# Shaping a nanobody against a mayfly BTB domain protein

The target is RCC1 and BTB domain-containing protein 1-like from the mayfly Cloeon dipterum. The sequence used here may be a single domain of it.

Target sequence: MRCAVFRAMFLGNWKESNESEQIIEHHSYDAFFAFLKYFYTNEVDLQSDLALELFALAHFYQMTDLQKECLKIIKRGVTVENAASIYDKAVLLAAEELKELVLKFCMEHLAGIVNSDGFKLWNGDVAKDFVLHAAQQGAFKK

The binder is a 113-residue nanobody (VHH), numbered sequentially along its chain rather than by an antibody scheme.

Starting nanobody: DVQLVESGGGLVQPGGSLRLSCAASESTFSRYIVAWYRQGPGEQRELVAVIDSGGNAAYADSVKGRFTISRDNAKNMVYLLMSNLRPEDTAVYYCNRLLREPWGQGTQVTVSS

The two are predicted to dock like this:
Amino acid sequence: MRCAVFRAMFLGNWKESNESEQIIEHHSYDAFFAFLKYFYTNEVDLQSDLALELFALAHFYQMTDLQKECLKIIKRGVTVENAASIYDKAVLLAAEELKELVLKFCMEHLAGIVNSDGFKLWNGDVAKDFVLHAAQQGAFKK
Amino acid sequence: DVQLVESGGGLVQPGGSLRLSCAASESTFSRYIVAWYRQGPGEQRELVAVIDSGGNAAYADSVKGRFTISRDNAKNMVYLLMSNLRPEDTAVYYCNRLLREPWGQGTQVTVSS
Repeated sequence: MRCAVFRAMFLGNWKESNESEQIIEHHSYDAFFAFLKYFYTNEVDLQSDLALELFALAHFYQMTDLQKECLKIIKRGVTVENAASIYDKAVLLAAEELKELVLKFCMEHLAGIVNSDGFKLWNGDVAKDFVLHAAQQGAFKK
Repeated sequence: DVQLVESGGGLVQPGGSLRLSCAASESTFSRYIVAWYRQGPGEQRELVAVIDSGGNAAYADSVKGRFTISRDNAKNMVYLLMSNLRPEDTAVYYCNRLLREPWGQGTQVTVSS
């Protein structure tokens, strides 16, 4: 049985959302709807950018199966343009699995990553975290 | 884009309580999943609490049982009531929509004897 608390939480929400204007650009709303759909159908049908928001909810609520499905989608959607942003969010969530996945991608495409817009937005704490974990993975070895 | 303003921080003693506020001027705020985050000295920013539009909440393990997130949709406000505060709760606290940028200025909470 999936978490009854999550069902009650998100079902109560949808009534208010039905009164609202169309919110196509608000990822939180789309992630909520996808979360509700997953709860009743056991399927995830998301674009990769929305999968990150759903992953955050699943991580925070400890829904391991949903986390794994979201990670598959995120992995398929990682690019040189978005990887630094995803890493920043993985640090924010303290999500080690997501961080390791994106770290490997970043190490394989480092030249592109350091020139990406997402990298330019990193603060020093995120940059330090990246360098330390990259060193643990052998990035600076011969 | 939605602008959120944090307030209510301050200096408190261990074991004390403090209520943080998150205000938005936009009427659509009531439809979003809102989160409180914190960043301690020399630490990464972390998510500590989340609340959906219906008022349902979840918490990081480190604050569960001590922090309570709530919202007043009529006033476009989200609150974080922090109880039994500990020195490790010292941080700048931020509110935002889940996983969205930009970050506000935050509000400083210092727990010190």

The target site is mostly helical. It mixes aromatic residues such as F10, F60 and Y61, leucines such as L52, L57 and L92, and charged residues such as E53, D88 and K89.

All structures and binding outcomes here are computed estimates, and none has been measured. Each trial edits the reference, meaning the best design so far, and is compared with it. The first reference is the starting nanobody, which the modelling cannot place on the target with confidence.

## The CDR1 and CDR3 loops

Trial 1 makes I33->M in CDR1, and predicted binding is weaker. Methionine is still hydrophobic, but longer and more flexible than branched isoleucine. Neither design has a reliable pose, so no contact explains the loss.

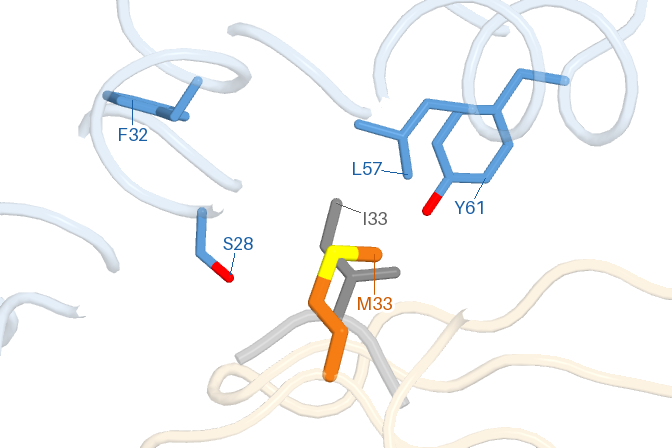
I33->M with target S28, F32, L57 and Y61, showing the old side chain in gray, the new one in orange and target residues in blue. In every panel, a dashed line is a polar contact in that particular model; the discussion ignores those that don't recur across predictions.

Trial 2, L98->N in CDR3, is predicted to weaken binding. A polar amide replaces a hydrocarbon side chain of similar size, and the nanobody's placement remains uncertain.

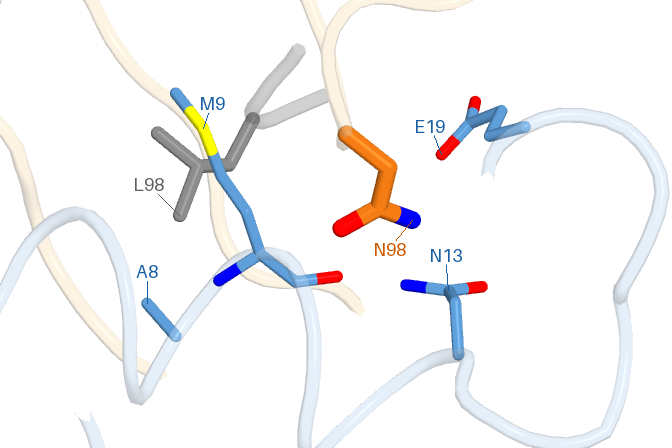
L98->N with target A8, M9, N13 and E19, the old binder overlaid on the new pose.

In trial 3, L98->T also gives weaker predicted binding. Threonine is shorter and carries a hydroxyl. Again there are no dependable contacts to compare.

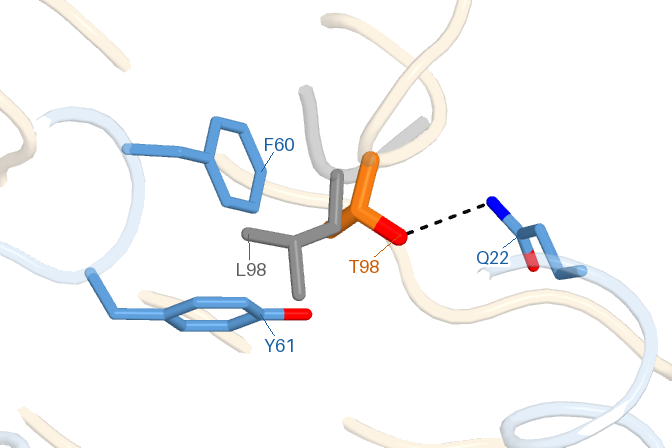
L98->T with target Q22, F60 and Y61, the old binder overlaid on the new pose.

Trial 4 tries L98->E, which is predicted to weaken binding too, still without a settled pose. Every replacement is more polar than leucine, suggesting that this position prefers a hydrophobic side chain.

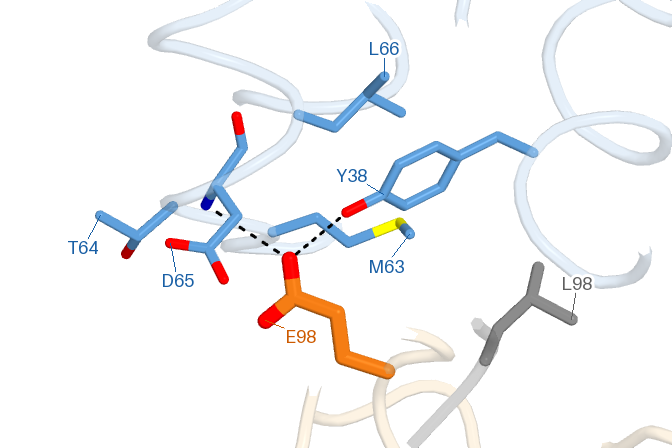
L98->E with target Y38 and M63 through L66, the old binder overlaid on the new pose.

With R31->K in CDR1, trial 5 leaves predicted binding about the same. The edit preserves the positive charge, and the pose stays unresolved. The starting nanobody remains the reference.

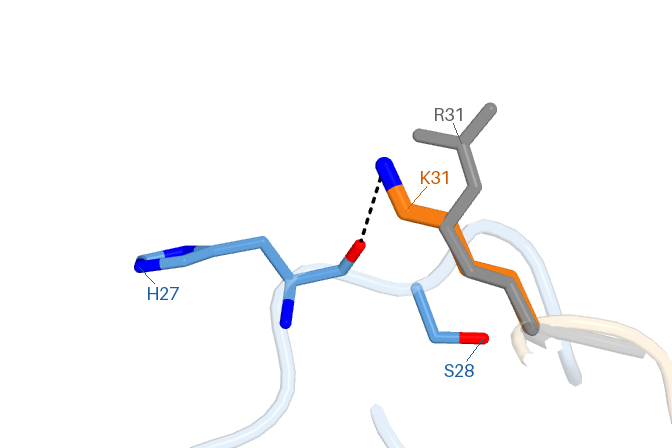
R31->K with target H27 and S28, the old binder overlaid on the new pose.

## CDR2 and the neighbouring loops

Trial 6, D52->P in CDR2, is predicted to strengthen binding and becomes the reference. A credible pose now emerges, with binder P52 grazing target M9, F10 and Y61. Removing a charge beside these largely nonpolar residues may help, as may proline's stiffening of the loop. This edit cannot separate the two effects.

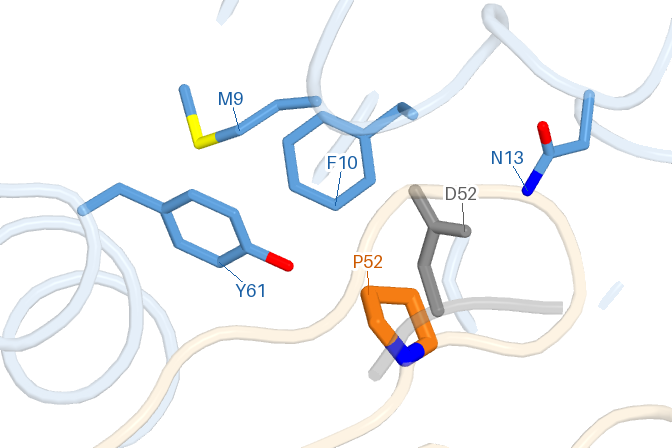
D52->P with target M9, F10, N13 and Y61.

Trial 7 makes I33->W in CDR1, and predicted binding is much weaker. In the reference, binder I33 rests against target L57. With tryptophan, the pose becomes unreliable again. Since methionine also fared worse, the position seems to need isoleucine's compact shape as well as its hydrophobicity.

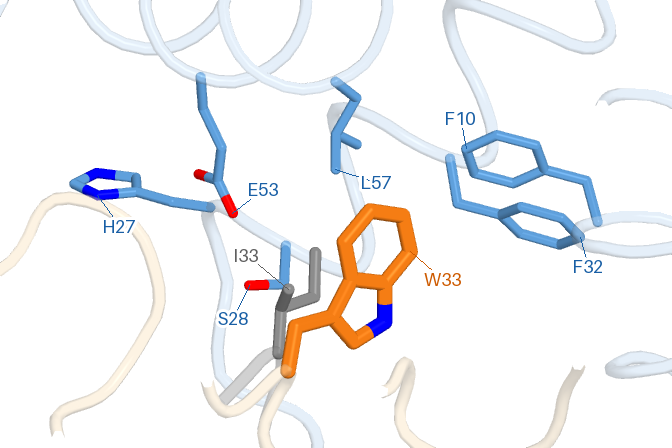
I33->W with target F10, S28, F32, E53 and L57.

In trial 8, A57->G in CDR2 is predicted to strengthen binding, so it is carried forward. Both alanine and glycine only brush target Y61, and the contact changes lie elsewhere. Binder R31 gains a salt bridge to target E19, while binder Y32 leans on target H26 and binder R97 hydrogen-bonds to it. Binder A60 loses target F60, and binder L99 loses target A56. Glycine's backbone freedom may let the nanobody settle differently.

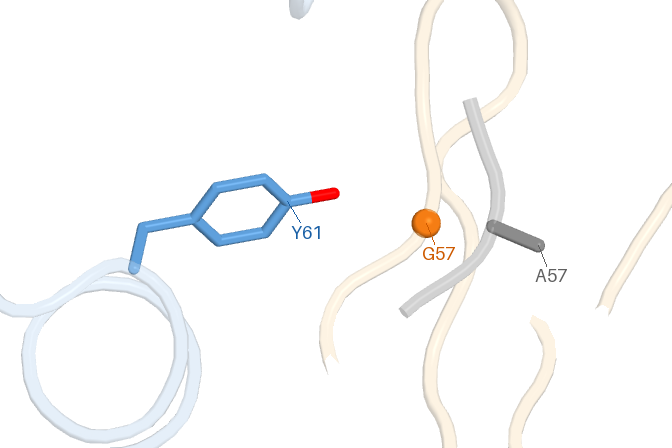
A57->G with target Y61.

Trial 9 tests L99->F in CDR3, which is predicted to weaken binding greatly. Binder L99 nestles among target L52, E53, K89 and L93. Phenylalanine keeps these neighbours and reaches target A56, but the pose shifts. Binder R31 trades its salt bridge to target E19 for contact with target H26, binder Y32 leaves that histidine, and binder I33 leaves target S28. The ring is probably too bulky to fit without displacing the nanobody.

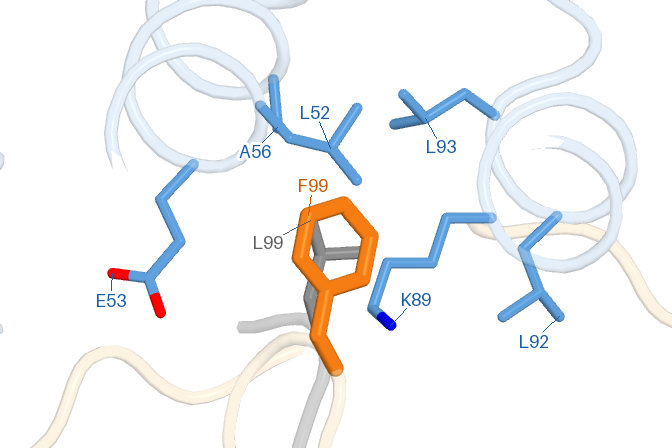
L99->F with target L52, E53, A56, K89, L92 and L93.

For N56->V in CDR2, trial 10 finds predicted binding essentially unchanged, and the reference stays. Valine keeps the backbone hydrogen bond to target Y61 but loses the backbone-to-backbone bond with target A8. The links from binder R31, Y32 and R97 to target E19 and H26 also disappear. Their loss at no clear cost suggests that they contribute little.

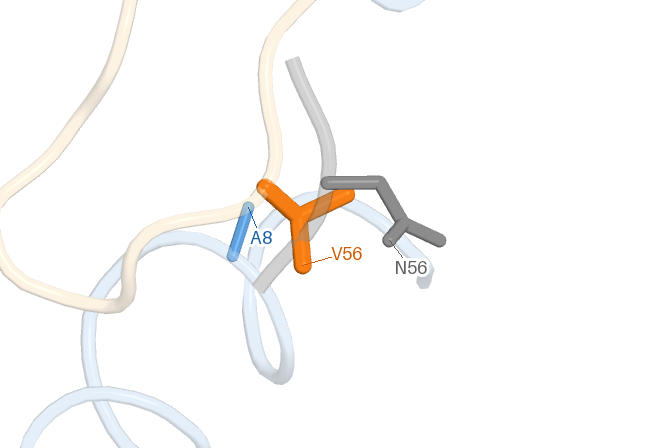
N56->V with target A8.

## The CDR1 and CDR3 rim

Trial 11, T28->F in CDR1, makes little difference to predicted binding and is not kept. Neither side chain touches the target consistently, so the added ring finds no lasting partner. Binder R97 loses its hydrogen bond to target H26 without evident penalty.

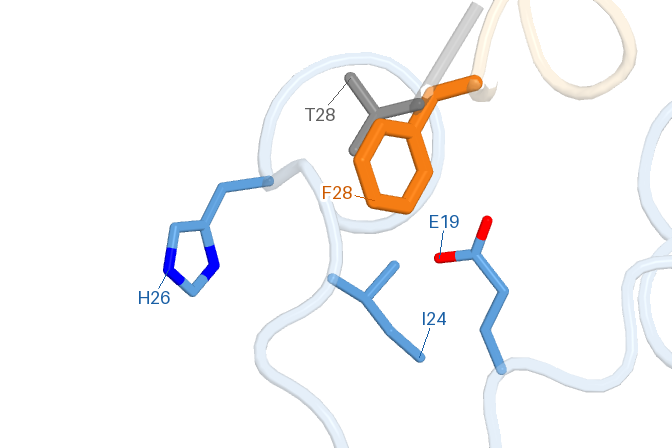
T28->F with target E19, I24 and H26.

Trial 12 introduces R100->H in CDR3, and predicted binding is weaker. Binder R100 lies against target H27 and forms a salt bridge with target E53. Histidine, shorter and mostly uncharged, holds no stable contact. Binder A60 regains target F60, while the links from binder R31, Y32 and R97 to target E19 and H26 vanish. Those links were dispensable in trial 10, so losing arginine's own contacts is the likelier cause.

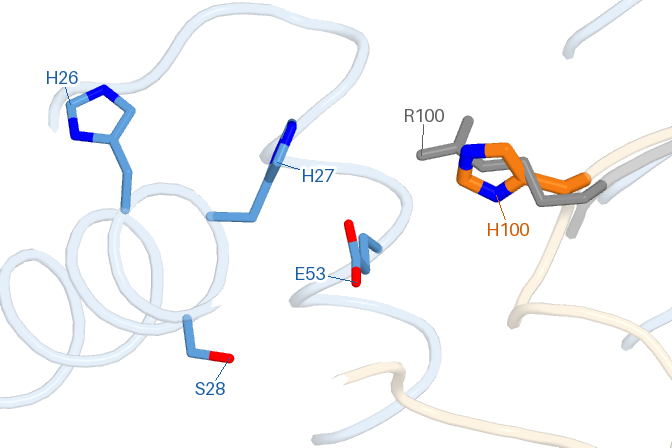
R100->H with target H26, H27, S28 and E53.

In trial 13, T28->K leaves predicted binding about level, and threonine stays. Lysine also finds no lasting partner, and the salt bridge between binder R31 and target E19 drops out. Position 28 accepts polar, aromatic and charged side chains, as expected of a residue outside the interface.

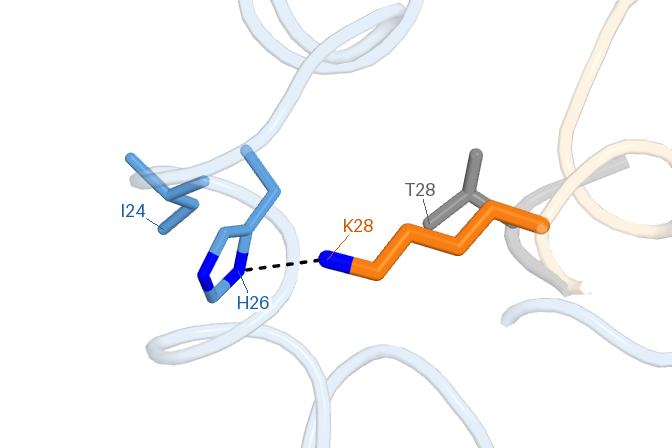
T28->K with target I24 and H26.

## CDR2 and the target's aromatic residues

Trial 14, V50->L in CDR2, is predicted to strengthen binding and becomes the reference. Valine touches target F60, whereas the longer leucine reaches both F60 and Y61. Covering more of this aromatic surface plausibly explains the gain. It comes even though binder R31, Y32 and R97 lose their links to target E19 and H26.

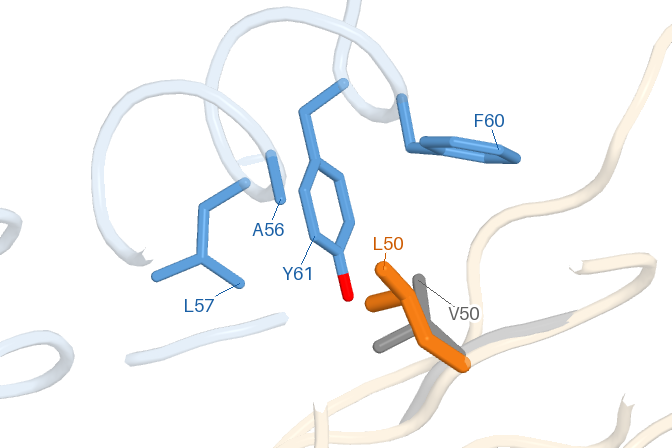
V50->L with target A56, L57, F60 and Y61.

With G57->T in trial 15, predicted binding is weaker. Threonine skims target Y61 just as glycine does, and binder R31 gains a backbone hydrogen bond to target S28, so the contacts do not explain the loss. Glycine outperforms both alanine and threonine, which suggests that the loop benefits from flexibility or from having no side chain here.

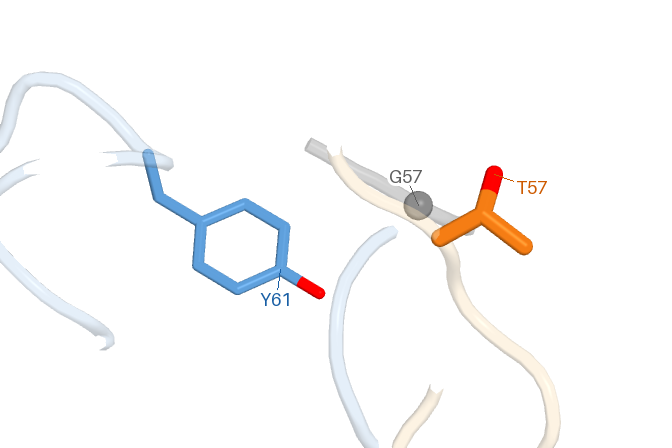
G57->T with target Y61.

Trial 16 makes G54->V, with no appreciable change in predicted binding, so glycine stays. Glycine has only glancing contact with target M9 and F10, while valine sits firmly against F10. That closer contact brings no net gain.

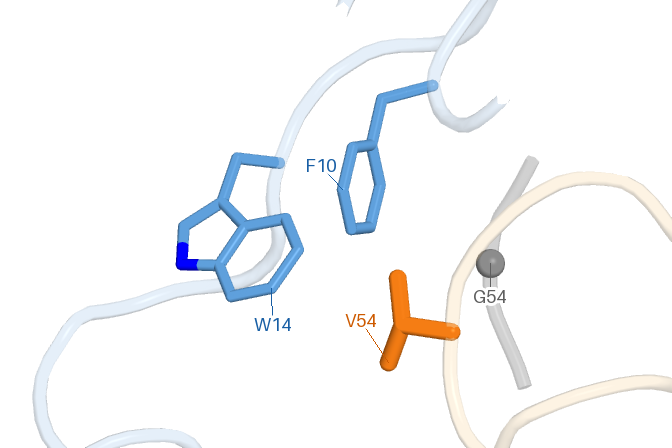
G54->V with target F10 and W14.

In trial 17, G54->L likewise leaves predicted binding about the same and is not kept. Leucine meets target F32 in place of glycine's light contact with M9 and F10. For both replacements, added packing may be offset by lost backbone freedom.

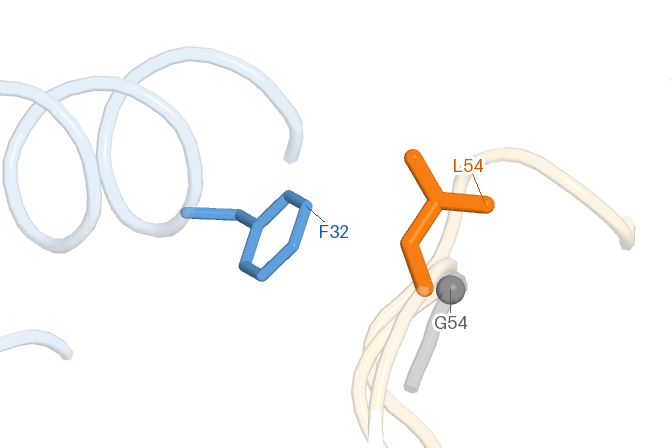
G54->L with target F32.

## The whole interface

The best design is the reference from trial 14, carrying V50->L + D52->P + A57->G, all in CDR2. Its predicted binding is much stronger than that of the starting nanobody, although the modelled interface is only moderately confident.

Final nanobody: DVQLVESGGGLVQPGGSLRLSCAASESTFSRYIVAWYRQGPGEQRELVALIPSGGNGAYADSVKGRFTISRDNAKNMVYLLMSNLRPEDTAVYYCNRLLREPWGQGTQVTVSS

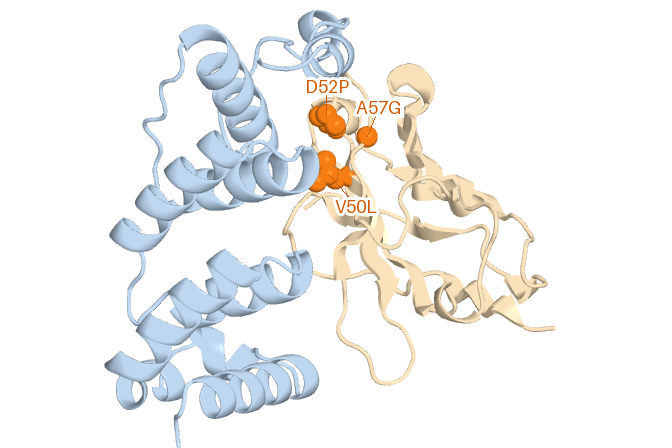
The whole final complex, with the target in pale blue, the binder in pale orange and side chains that differ from the start as orange spheres.

## What this target wants from a binder

The predictions favor well-fitted nonpolar side chains against the target's aromatic residues. In CDR2, binder L50 and A58 cover target F60 and Y61, binder P52 meets target F10, and binder N56 makes a backbone hydrogen bond to Y61. Leucine is preferred to valine at 50, proline to aspartate at 52, and glycine to alanine or threonine at 57.

In the other loops, the predictions favor keeping the original residues. Binder I33 sits against target L57, binder L98 against target A56, and binder L99 among target L52, E53, K89 and L93. Binder R100 supplies the long, positive side chain that pairs with target E53.

The framework also contributes in the model. Binder Y37, R45 and W103 surround target L92, and binder L47 bonds to its backbone while touching target F60. Binder Q39 and Q44 hydrogen-bond to target D125 and D129, respectively. These positions are untested, as is binder E101, which lies near the like charge of target D88.

The predictions argue against methionine or tryptophan at binder position 33, polar residues at 98, phenylalanine at 99 and histidine at 100. The edits tried at 28, 31, 54 and 56 change little, and contacts with target E19 and H26 appear dispensable. What the predictions favor is a close fit to the F60 and Y61 surface, with the existing CDR3 contacts preserved.